The target is an aminoacyl-tRNA synthetase class I anticodon-binding domain-containing protein from an Actinomycetes bacterium.

Target sequence: MARSILQPVPVALPPEAQPTLTRFVELEASGLEPRALVRELKAVGGDLKALRLALTGTDRGPELWTVIAALPREEALRRVGAAL

Starting antibody Fv, with VH and VL each numbered sequentially: VH: EVKLVESGGGLVQPGGSRKLSCAASGFTLSDYAMAWVRQAPGKGPEWVAFIWKFLGNKYYADTVTGRFTISRENAKNTLYLEMSSLRSEDTAMYYCARDNKRYNFFGGLGYWGQGTSVTVSS VL: DVVMTQTPLSLPVSLGDQASISCRSSQSSLLSFLNNFLHWYLQKPGQSPKLLIYKVSNRASGVPDRFSGSGSGTDFTLKISRVEAEDLGVYFCSQQALSSYTFGGGTKLEIK

Modelled complex:
Amino acid sequence: MARSILQPVPVALPPEAQPTLTRFVELEASGLEPRALVRELKAVGGDLKALRLALTGTDRGPELWTVIAALPREEALRRVGAAL
Amino acid sequence: EVKLVESGGGLVQPGGSRKLSCAASGFTLSDYAMAWVRQAPGKGPEWVAFIWKFLGNKYYADTVTGRFTISRENAKNTLYLEMSSLRSEDTAMYYCARDNKRYNFFGGLGYWGQGTSVTVSS
Amino acid sequence: DVVMTQTPLSLPVSLGDQASISCRSSQSSLLSFLNNFLHWYLQKPGQSPKLLIYKVSNRASGVPDRFSGSGSGTDFTLKISRVEAEDLGVYFCSQQALSSYTFGGGTKLEIK
């Protein structure tokens, strides 16, 4: 189910999403585990809806940390990087 | 009109300290990634430091880590570079620069000041 | 560490010529999306650098369309279709990583 929802389609996002997407790329590239990563982004008021849109192309689905955990690191970085 | 004006350079002895300032106008400094870039005589530019306002957002070149500190004062719309333990190889023109795009970290350095010269000589 | 290698180091031209400058990056494949954060600058004598091209192929504001950028992976090119006098100077490529910014050594565009 989660594999069938993992869409590679890029989503155009407003400039205000850039800080959240940039921070995600930093944390993901450093190897931070998904729950801690989402906790870090929440702590600084990150735009998690924008991150979900960048990762999946949708604003709905499983808990965000499970989406991140289901993706290979390089694929998560590729999807978010395409939105930068 | 976007403007960046560096100041605080000059002659300094090896081992000395210097604090550079960059006065920004025409934009809100905290909305942009900001950098210091230096250029030694006859050489290409060398990035020194970035500051970006998301958590954990100060970065330094290996050549200056532990000796230089980038900071900003949002109330004065001013960027700083504190330099300590200066060496002859730190001699350069020091430029303040701003990212091309608001909120962006990857848009390239779209605006540069005129630079302030630092000479480290005994 | 990312290393940027520019060729040629000096490029003599006549006005009206086409010019082509190359830049090669050592950036790792894990962060391959960062390869797209490749920028080009022109520095004229006595001036600070000026951004020409950002993210491989996007012209910065006010940059004439005779400048174009291209490339992918680790190999990038800046082309000038018809060199004008105001185009003379030193061209730098740069690549931005997550925690660093690296410039190439420069290519001097000069009159024959």

All structures and outcomes here are computed predictions, and none has been tested by experiment.

VH Tyr59 hydrogen-bonds to target Glu26, and VL Phe37 rests against target Leu84. Is VH Y59F with VL F37L predicted to be a help, a hindrance or neither?

Result: A hindrance to predicted binding, so the starting design remains the running best. The mutant has no reliable pose. Phenylalanine lacks the hydroxyl that bonds to Glu26, and leucine offers Leu84 less surface, so either mutation could be responsible.

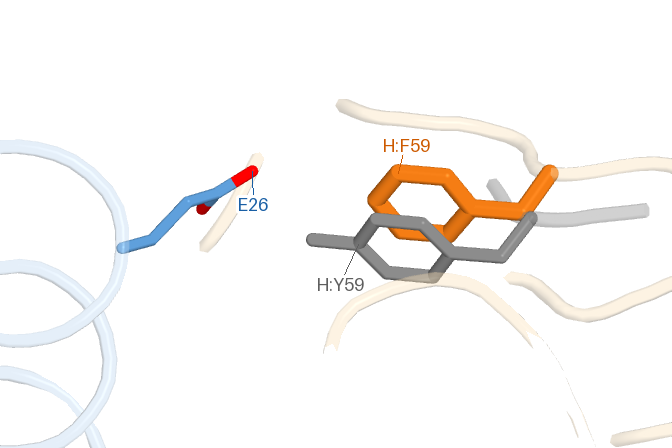
VH Y59F beside target Glu26, with the old side chain gray, the new one orange and the target's residues blue. Dashes in these pictures mark polar contacts in a single prediction; only those that persist from model to model count as bonds in the text.

VH Phe106 packs against target Thr22 and Leu84, while VL Leu30 grazes target Glu74. Does VH F106Y with VL L30I improve modelled binding, or is it a liability?

Result: It is a predicted liability, with no dependable pose. Since Leu30 contributes little contact, the likelier cause is the added hydroxyl at 106, which may sit poorly near Leu84.

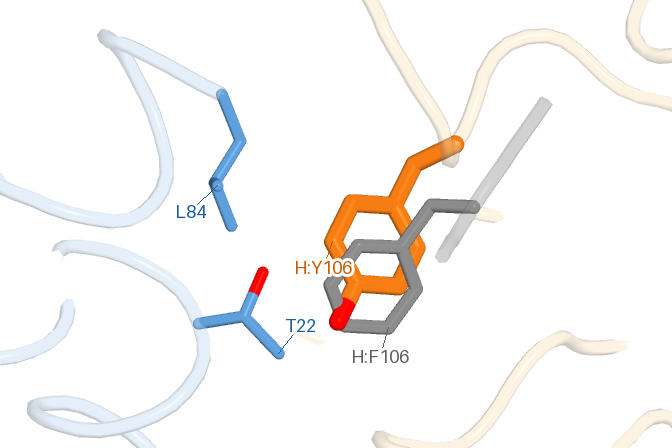
VH F106Y with target Thr22 and Leu84.

VH Gly56 has no steady contact with the target, and VH Tyr103 lies on target Pro15, Glu16 and Pro19. Would the VH G56R, Y103M mutant be preferred over the running best?

Result: Yes, it is predicted to bind better, and both mutations are carried forward. Met103 keeps the prolines but loses Glu16, while Arg56 lands near the like charge of target Arg23. These contacts do not explain the gain.

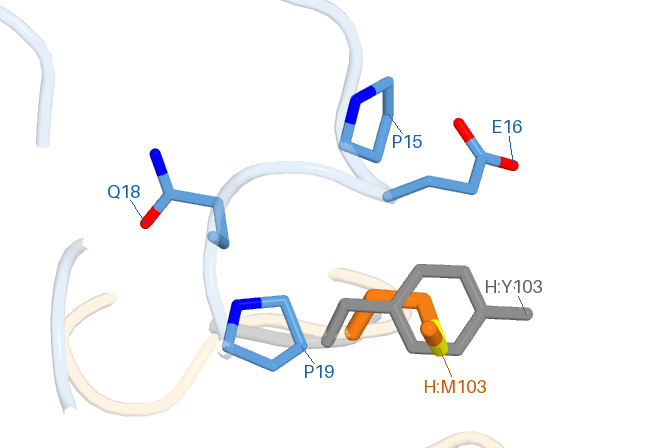
VH Y103M with target Pro15, Glu16, Gln18 and Pro19.

VH Leu55 now only brushes target Thr22, Arg23 and Glu26. VL Phe33 covers target Val25, Leu77, Gly81 and Leu84. Would ordering VH L55R with VL F33N be expected to give a better binder?

Result: No, a far worse one in the prediction, and its placement is uncertain. Small, polar asparagine probably cannot cover the nonpolar patch under Phe33, and Arg55 could add repulsion near Arg23.

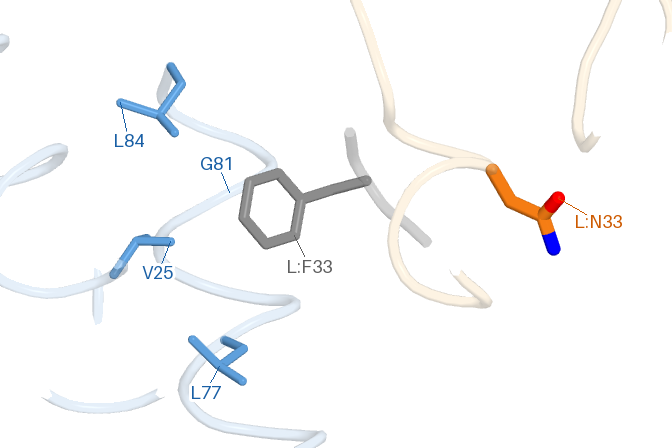
VL F33N, laid onto the earlier design's pose, with target Val25, Leu77, Gly81 and Leu84.

VL Leu98 sits against target Val25 and Glu26, and VH Phe106 against Thr22 and Leu84. Which word fits the predicted binding of VH F106Y with VL L98R: stronger or weaker?

Result: Weaker, by a wide margin, and no reliable pose emerges. Arginine might seem a natural partner for Glu26, but it also puts a charge beside nonpolar Val25. F106Y's earlier mutant lost less, which casts suspicion on L98R, although the backgrounds differ.

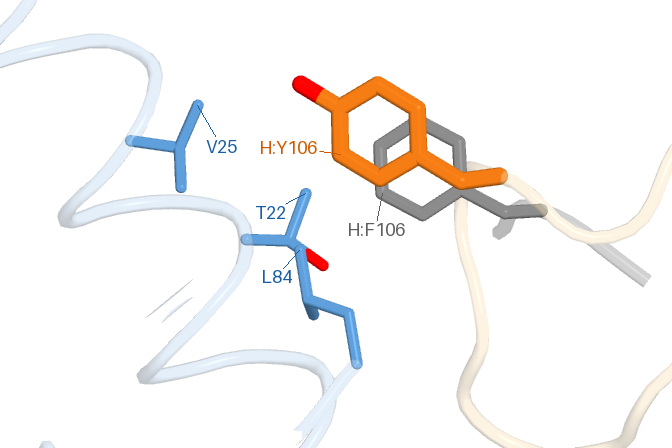
VH F106Y with target Thr22, Val25 and Leu84.

VL Phe33 and VL Leu98 both touch target Val25, with Phe33 also reaching Leu77, Gly81 and Leu84, and Leu98 reaching Glu26. Should VL F33W with L98R be avoided?

Result: Yes, predicted binding drops sharply, and the mutant cannot be placed with confidence. Tryptophan may be too bulky for this patch, but L98R is shared with the previous mutant and could account for the loss alone.

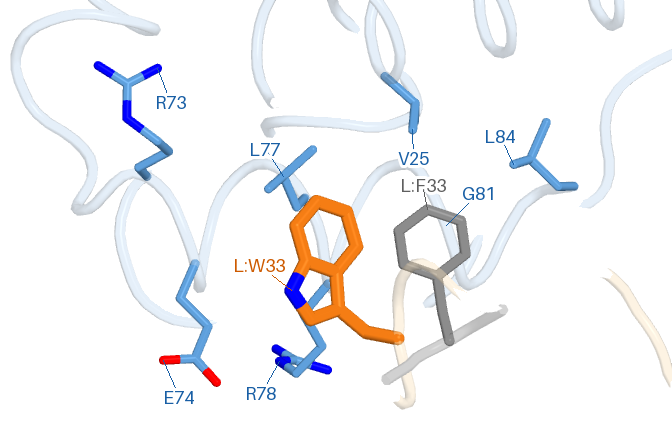
VL F33W, laid onto the earlier design's pose, with target Val25, Arg73, Glu74, Leu77, Arg78, Gly81 and Leu84.

VH Asn104 hydrogen-bonds to target Gln18, VH Phe106 contacts Thr22 and Leu84, and VL Leu98 contacts Val25 and Glu26. What is the verdict on VH N104S and F106S with VL L98K: help, hindrance or neither?

Result: A major hindrance to predicted binding, leaving no trustworthy pose. Serine may be too short to reach Gln18 from 104, and the other mutations replace hydrophobic packing with polar or charged groups. Their separate costs are unknown.

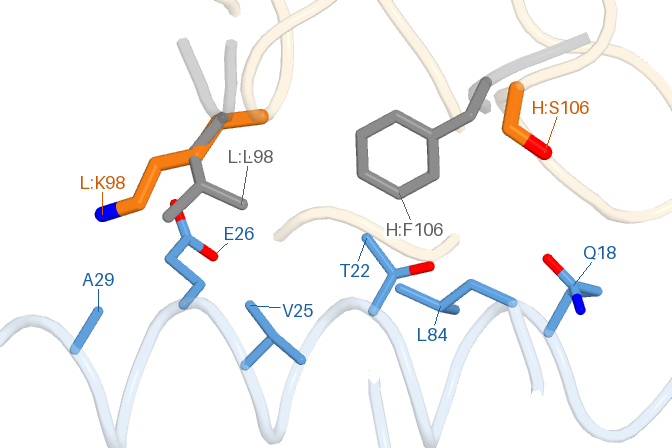
VL L98K and VH F106S, laid onto the earlier design's pose, with target Gln18, Thr22, Val25, Glu26, Ala29 and Leu84.

VH Trp52 packs against target Pro19 and Thr22, VH Arg102 forms a salt bridge with Glu16, and VH Phe105 leans on Thr22. Do VH W52F, R102N and F105I together improve modelled binding, or are they a liability?

Result: They are a serious predicted liability, and the pose is unresolved. Hydrophobic character alone may not suffice here, since the side chains at 52 and 105 both shrink. Neutral Asn102 also cannot keep the salt bridge.

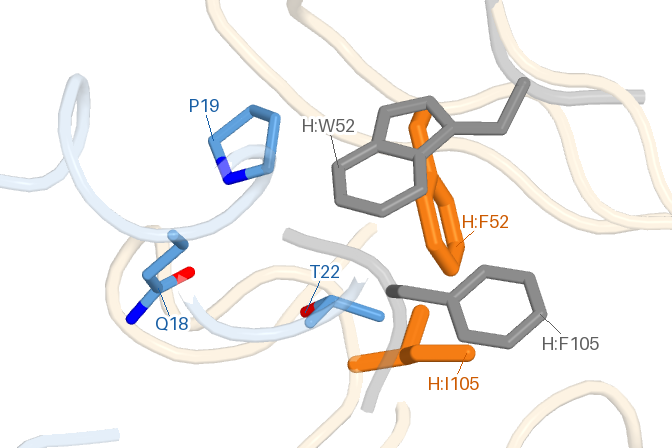
VH W52F and F105I with target Gln18, Pro19 and Thr22.

VH Phe54 rests on target Pro19, and VH Arg56 sits close to target Arg23. Would the VH F54W, R56Y mutant be preferred over the running best?

Result: No, the two are predicted to bind about equally, and neither mutation is kept. Trp54 still rests on Pro19, and Tyr56 trades the charge repulsion for packing on target Val44. Elsewhere, VL Leu30 loses its contact with Glu74. Small gains and losses may cancel.

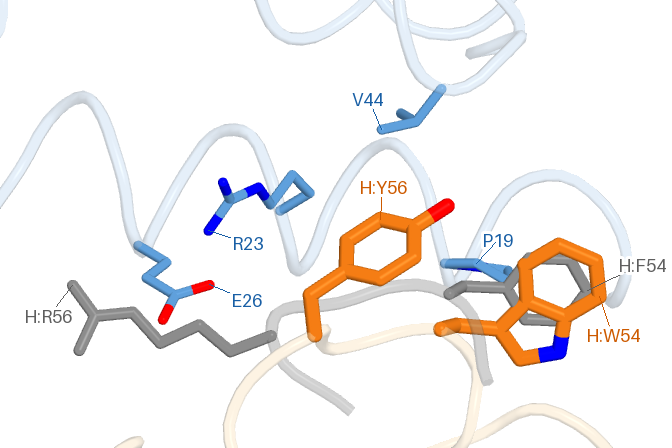
VH R56Y and F54W with target Pro19, Arg23, Glu26 and Val44.

VH Phe106, VL Phe33 and VL Leu98 between them cover target Thr22, Val25, Glu26, Leu77, Gly81 and Leu84. Would ordering VH F106D with VL F33K and L98N be expected to give a better binder?

Result: No, the predicted binder is much worse and has no credible pose. Each mutation brings a charged or polar group to a largely nonpolar surface, where it would probably shed water with little in return.

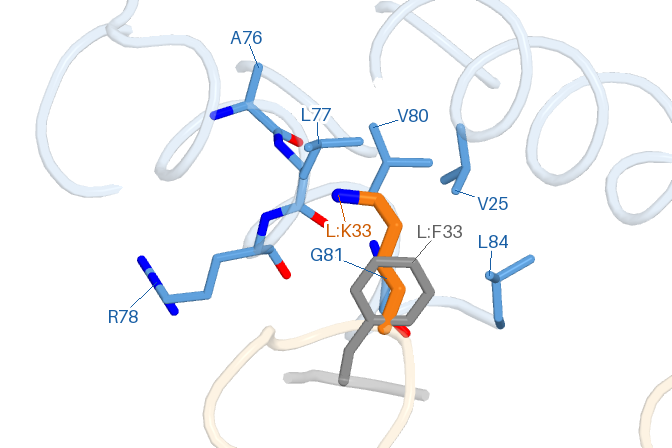
VL F33K, laid onto the earlier design's pose, with target Val25, Ala76, Leu77, Arg78, Val80, Gly81 and Leu84.

VH Tyr59 bonds to target Glu26, and VL Phe33 lies over Val25, Leu77, Gly81 and Leu84. Is binding predicted to be stronger or weaker with VH Y59F and VL F33Y?

Result: Weaker, with the pose left uncertain. Both mutants carrying Y59F lose ground, which suggests that the bond to Glu26 matters. The new hydroxyl at 33 may also be unwelcome on a nonpolar patch.

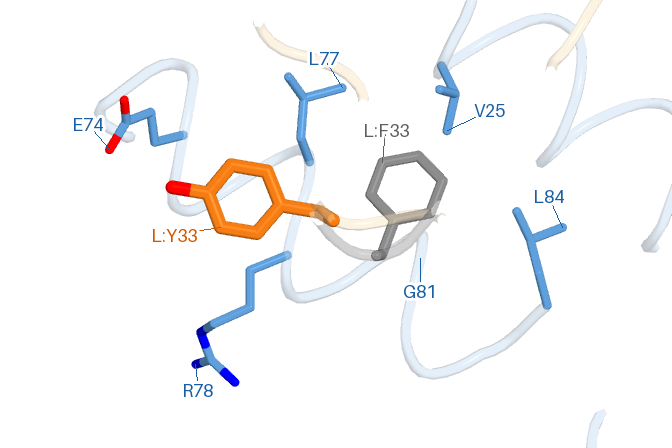
VL F33Y with target Val25, Glu74, Leu77, Arg78, Gly81 and Leu84.

VH Asn57 makes no consistent contact with the target, and VH Met103 packs on target Pro15 and Pro19. Should VH N57R with M103F be avoided?

Result: No, it greatly boosts predicted binding, and this mutant becomes the running best. Arg57 makes a backbone hydrogen bond with target Glu26, and Phe103 lies on Pro19. Nearby, VH Phe54 gains a backbone hydrogen bond with Arg23. VH Arg56 escapes the repulsion from Arg23, packs on Leu27 and forms a salt bridge with Glu40. The gain plausibly comes from this better-seated CDR-H2 loop, though neither mutation can be credited alone.

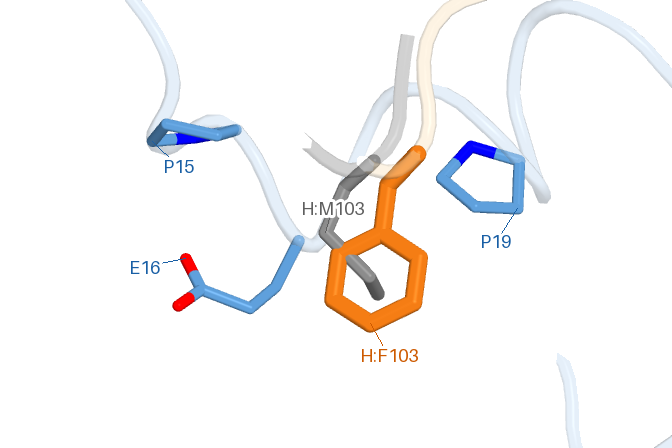
VH M103F with target Pro15, Glu16 and Pro19.

VH Phe54 touches target Pro19 and has a backbone bond with Arg23. VL Phe33 now covers Val25, Leu77 and Gly81, and VL Leu98 meets Val25 and Glu26. Is VH F54Y with VL F33M and L98I a help, a hindrance or neither?

Result: A help to predicted binding, and all three mutations join the running best. Tyr54 and Ile98 keep their predecessors' contacts, while Met33 holds Val25 and Gly81 but lets go of Leu77. The contacts give no clear reason for the gain. Unlike the earlier replacements at 33 and 98, however, these have no strongly polar group, which may suit the Val25 patch.

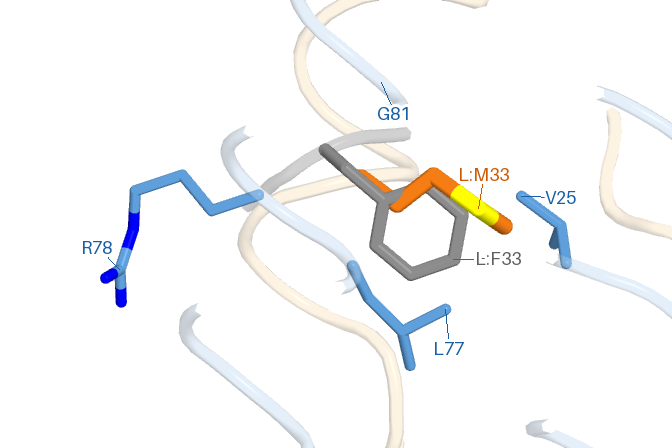
VL F33M with target Val25, Leu77, Arg78 and Gly81.

VH Tyr54 engages target Pro19 and Arg23, VH Arg57 has its backbone bond with Glu26, and VH Phe103 now spans Pro15, Glu16 and Pro19. Do VH Y54I, R57F and F103W improve modelled binding, or are they a liability?

Result: They are a large predicted liability, with no reliable pose. Isoleucine removes a flat ring from Pro19, Phe57 may unsettle the CDR-H2 loop, and tryptophan may crowd position 103. Any of these could contribute.

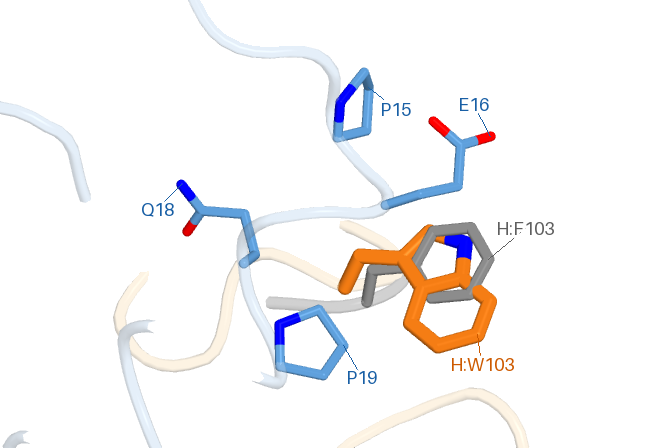
VH F103W, laid onto the earlier design's pose, with target Pro15, Glu16, Gln18 and Pro19.

VH Phe103 lies across target Pro15, Glu16 and Pro19, whereas VL Leu30 no longer has a steady contact. Would VH F103S with VL L30G be preferred over the running best?

Result: No, the running best is predicted to bind far better, and the mutant finds no convincing pose. Serine probably leaves the prolines uncovered, where tyrosine, methionine and phenylalanine all supply packing surface. Glycine could also loosen CDR-L1.

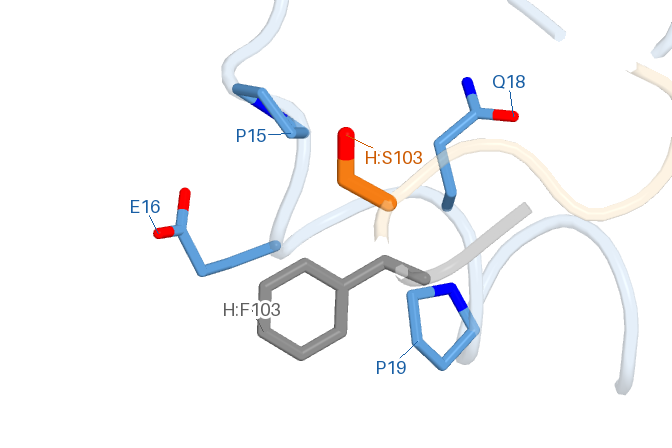
VH F103S, laid onto the earlier design's pose, with target Pro15, Glu16, Gln18 and Pro19.

The best design overall carries VH F54Y, G56R, N57R and Y103F (by way of methionine), with VL F33M and L98I. It is predicted to bind far better than the starting design, and its interface is modelled with confidence.

Final sequence: VH: EVKLVESGGGLVQPGGSRKLSCAASGFTLSDYAMAWVRQAPGKGPEWVAFIWKYLRRKYYADTVTGRFTISRENAKNTLYLEMSSLRSEDTAMYYCARDNKRFNFFGGLGYWGQGTSVTVSS VL: DVVMTQTPLSLPVSLGDQASISCRSSQSSLLSMLNNFLHWYLQKPGQSPKLLIYKVSNRASGVPDRFSGSGSGTDFTLKISRVEAEDLGVYFCSQQAISSYTFGGGTKLEIK

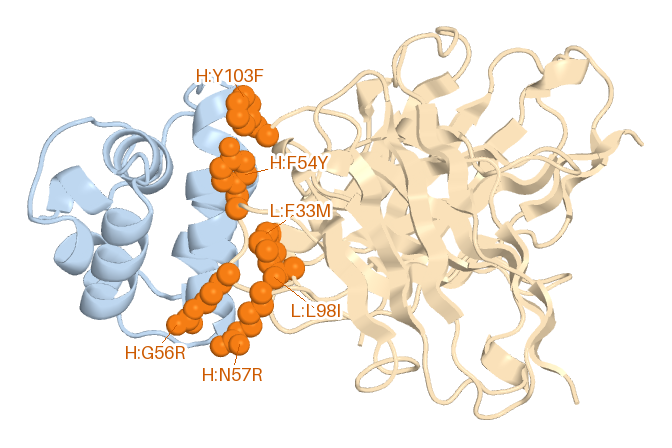
The whole final complex, with the target pale blue, the binder pale orange and the side chains that differ from the start as orange spheres.

The predictions favor broad hydrophobic cover of the target's helical face, though every mutation comes paired with others, so preferences at single positions are inferences. Target Pro15, Pro19 and Thr22 are best served by aromatic rings from VH Trp52, Tyr54, Phe103, Phe105 and Phe106. Target Val25, Gly81 and Leu84 suit nonpolar partners: methionine at VL 33, isoleucine at VL 98, and phenylalanine at VL 37 and VH 106.

Polar groups are favored where they have a specific partner. VH Tyr59 and Arg57 bond with target Glu26, VH Arg56 pairs with Glu40, and VL Asn36 and Lys55 bond to the backbone of Gly81 and Leu84, respectively.

The predictions argue against charged or polar side chains at VL 33, VL 98 and VH 106, and against removing the hydroxyl of VH Tyr59. They also disfavor shrinking the rings over Pro19 and Thr22 to small side chains, and offer no support for tryptophan at VL 33 or VH 103.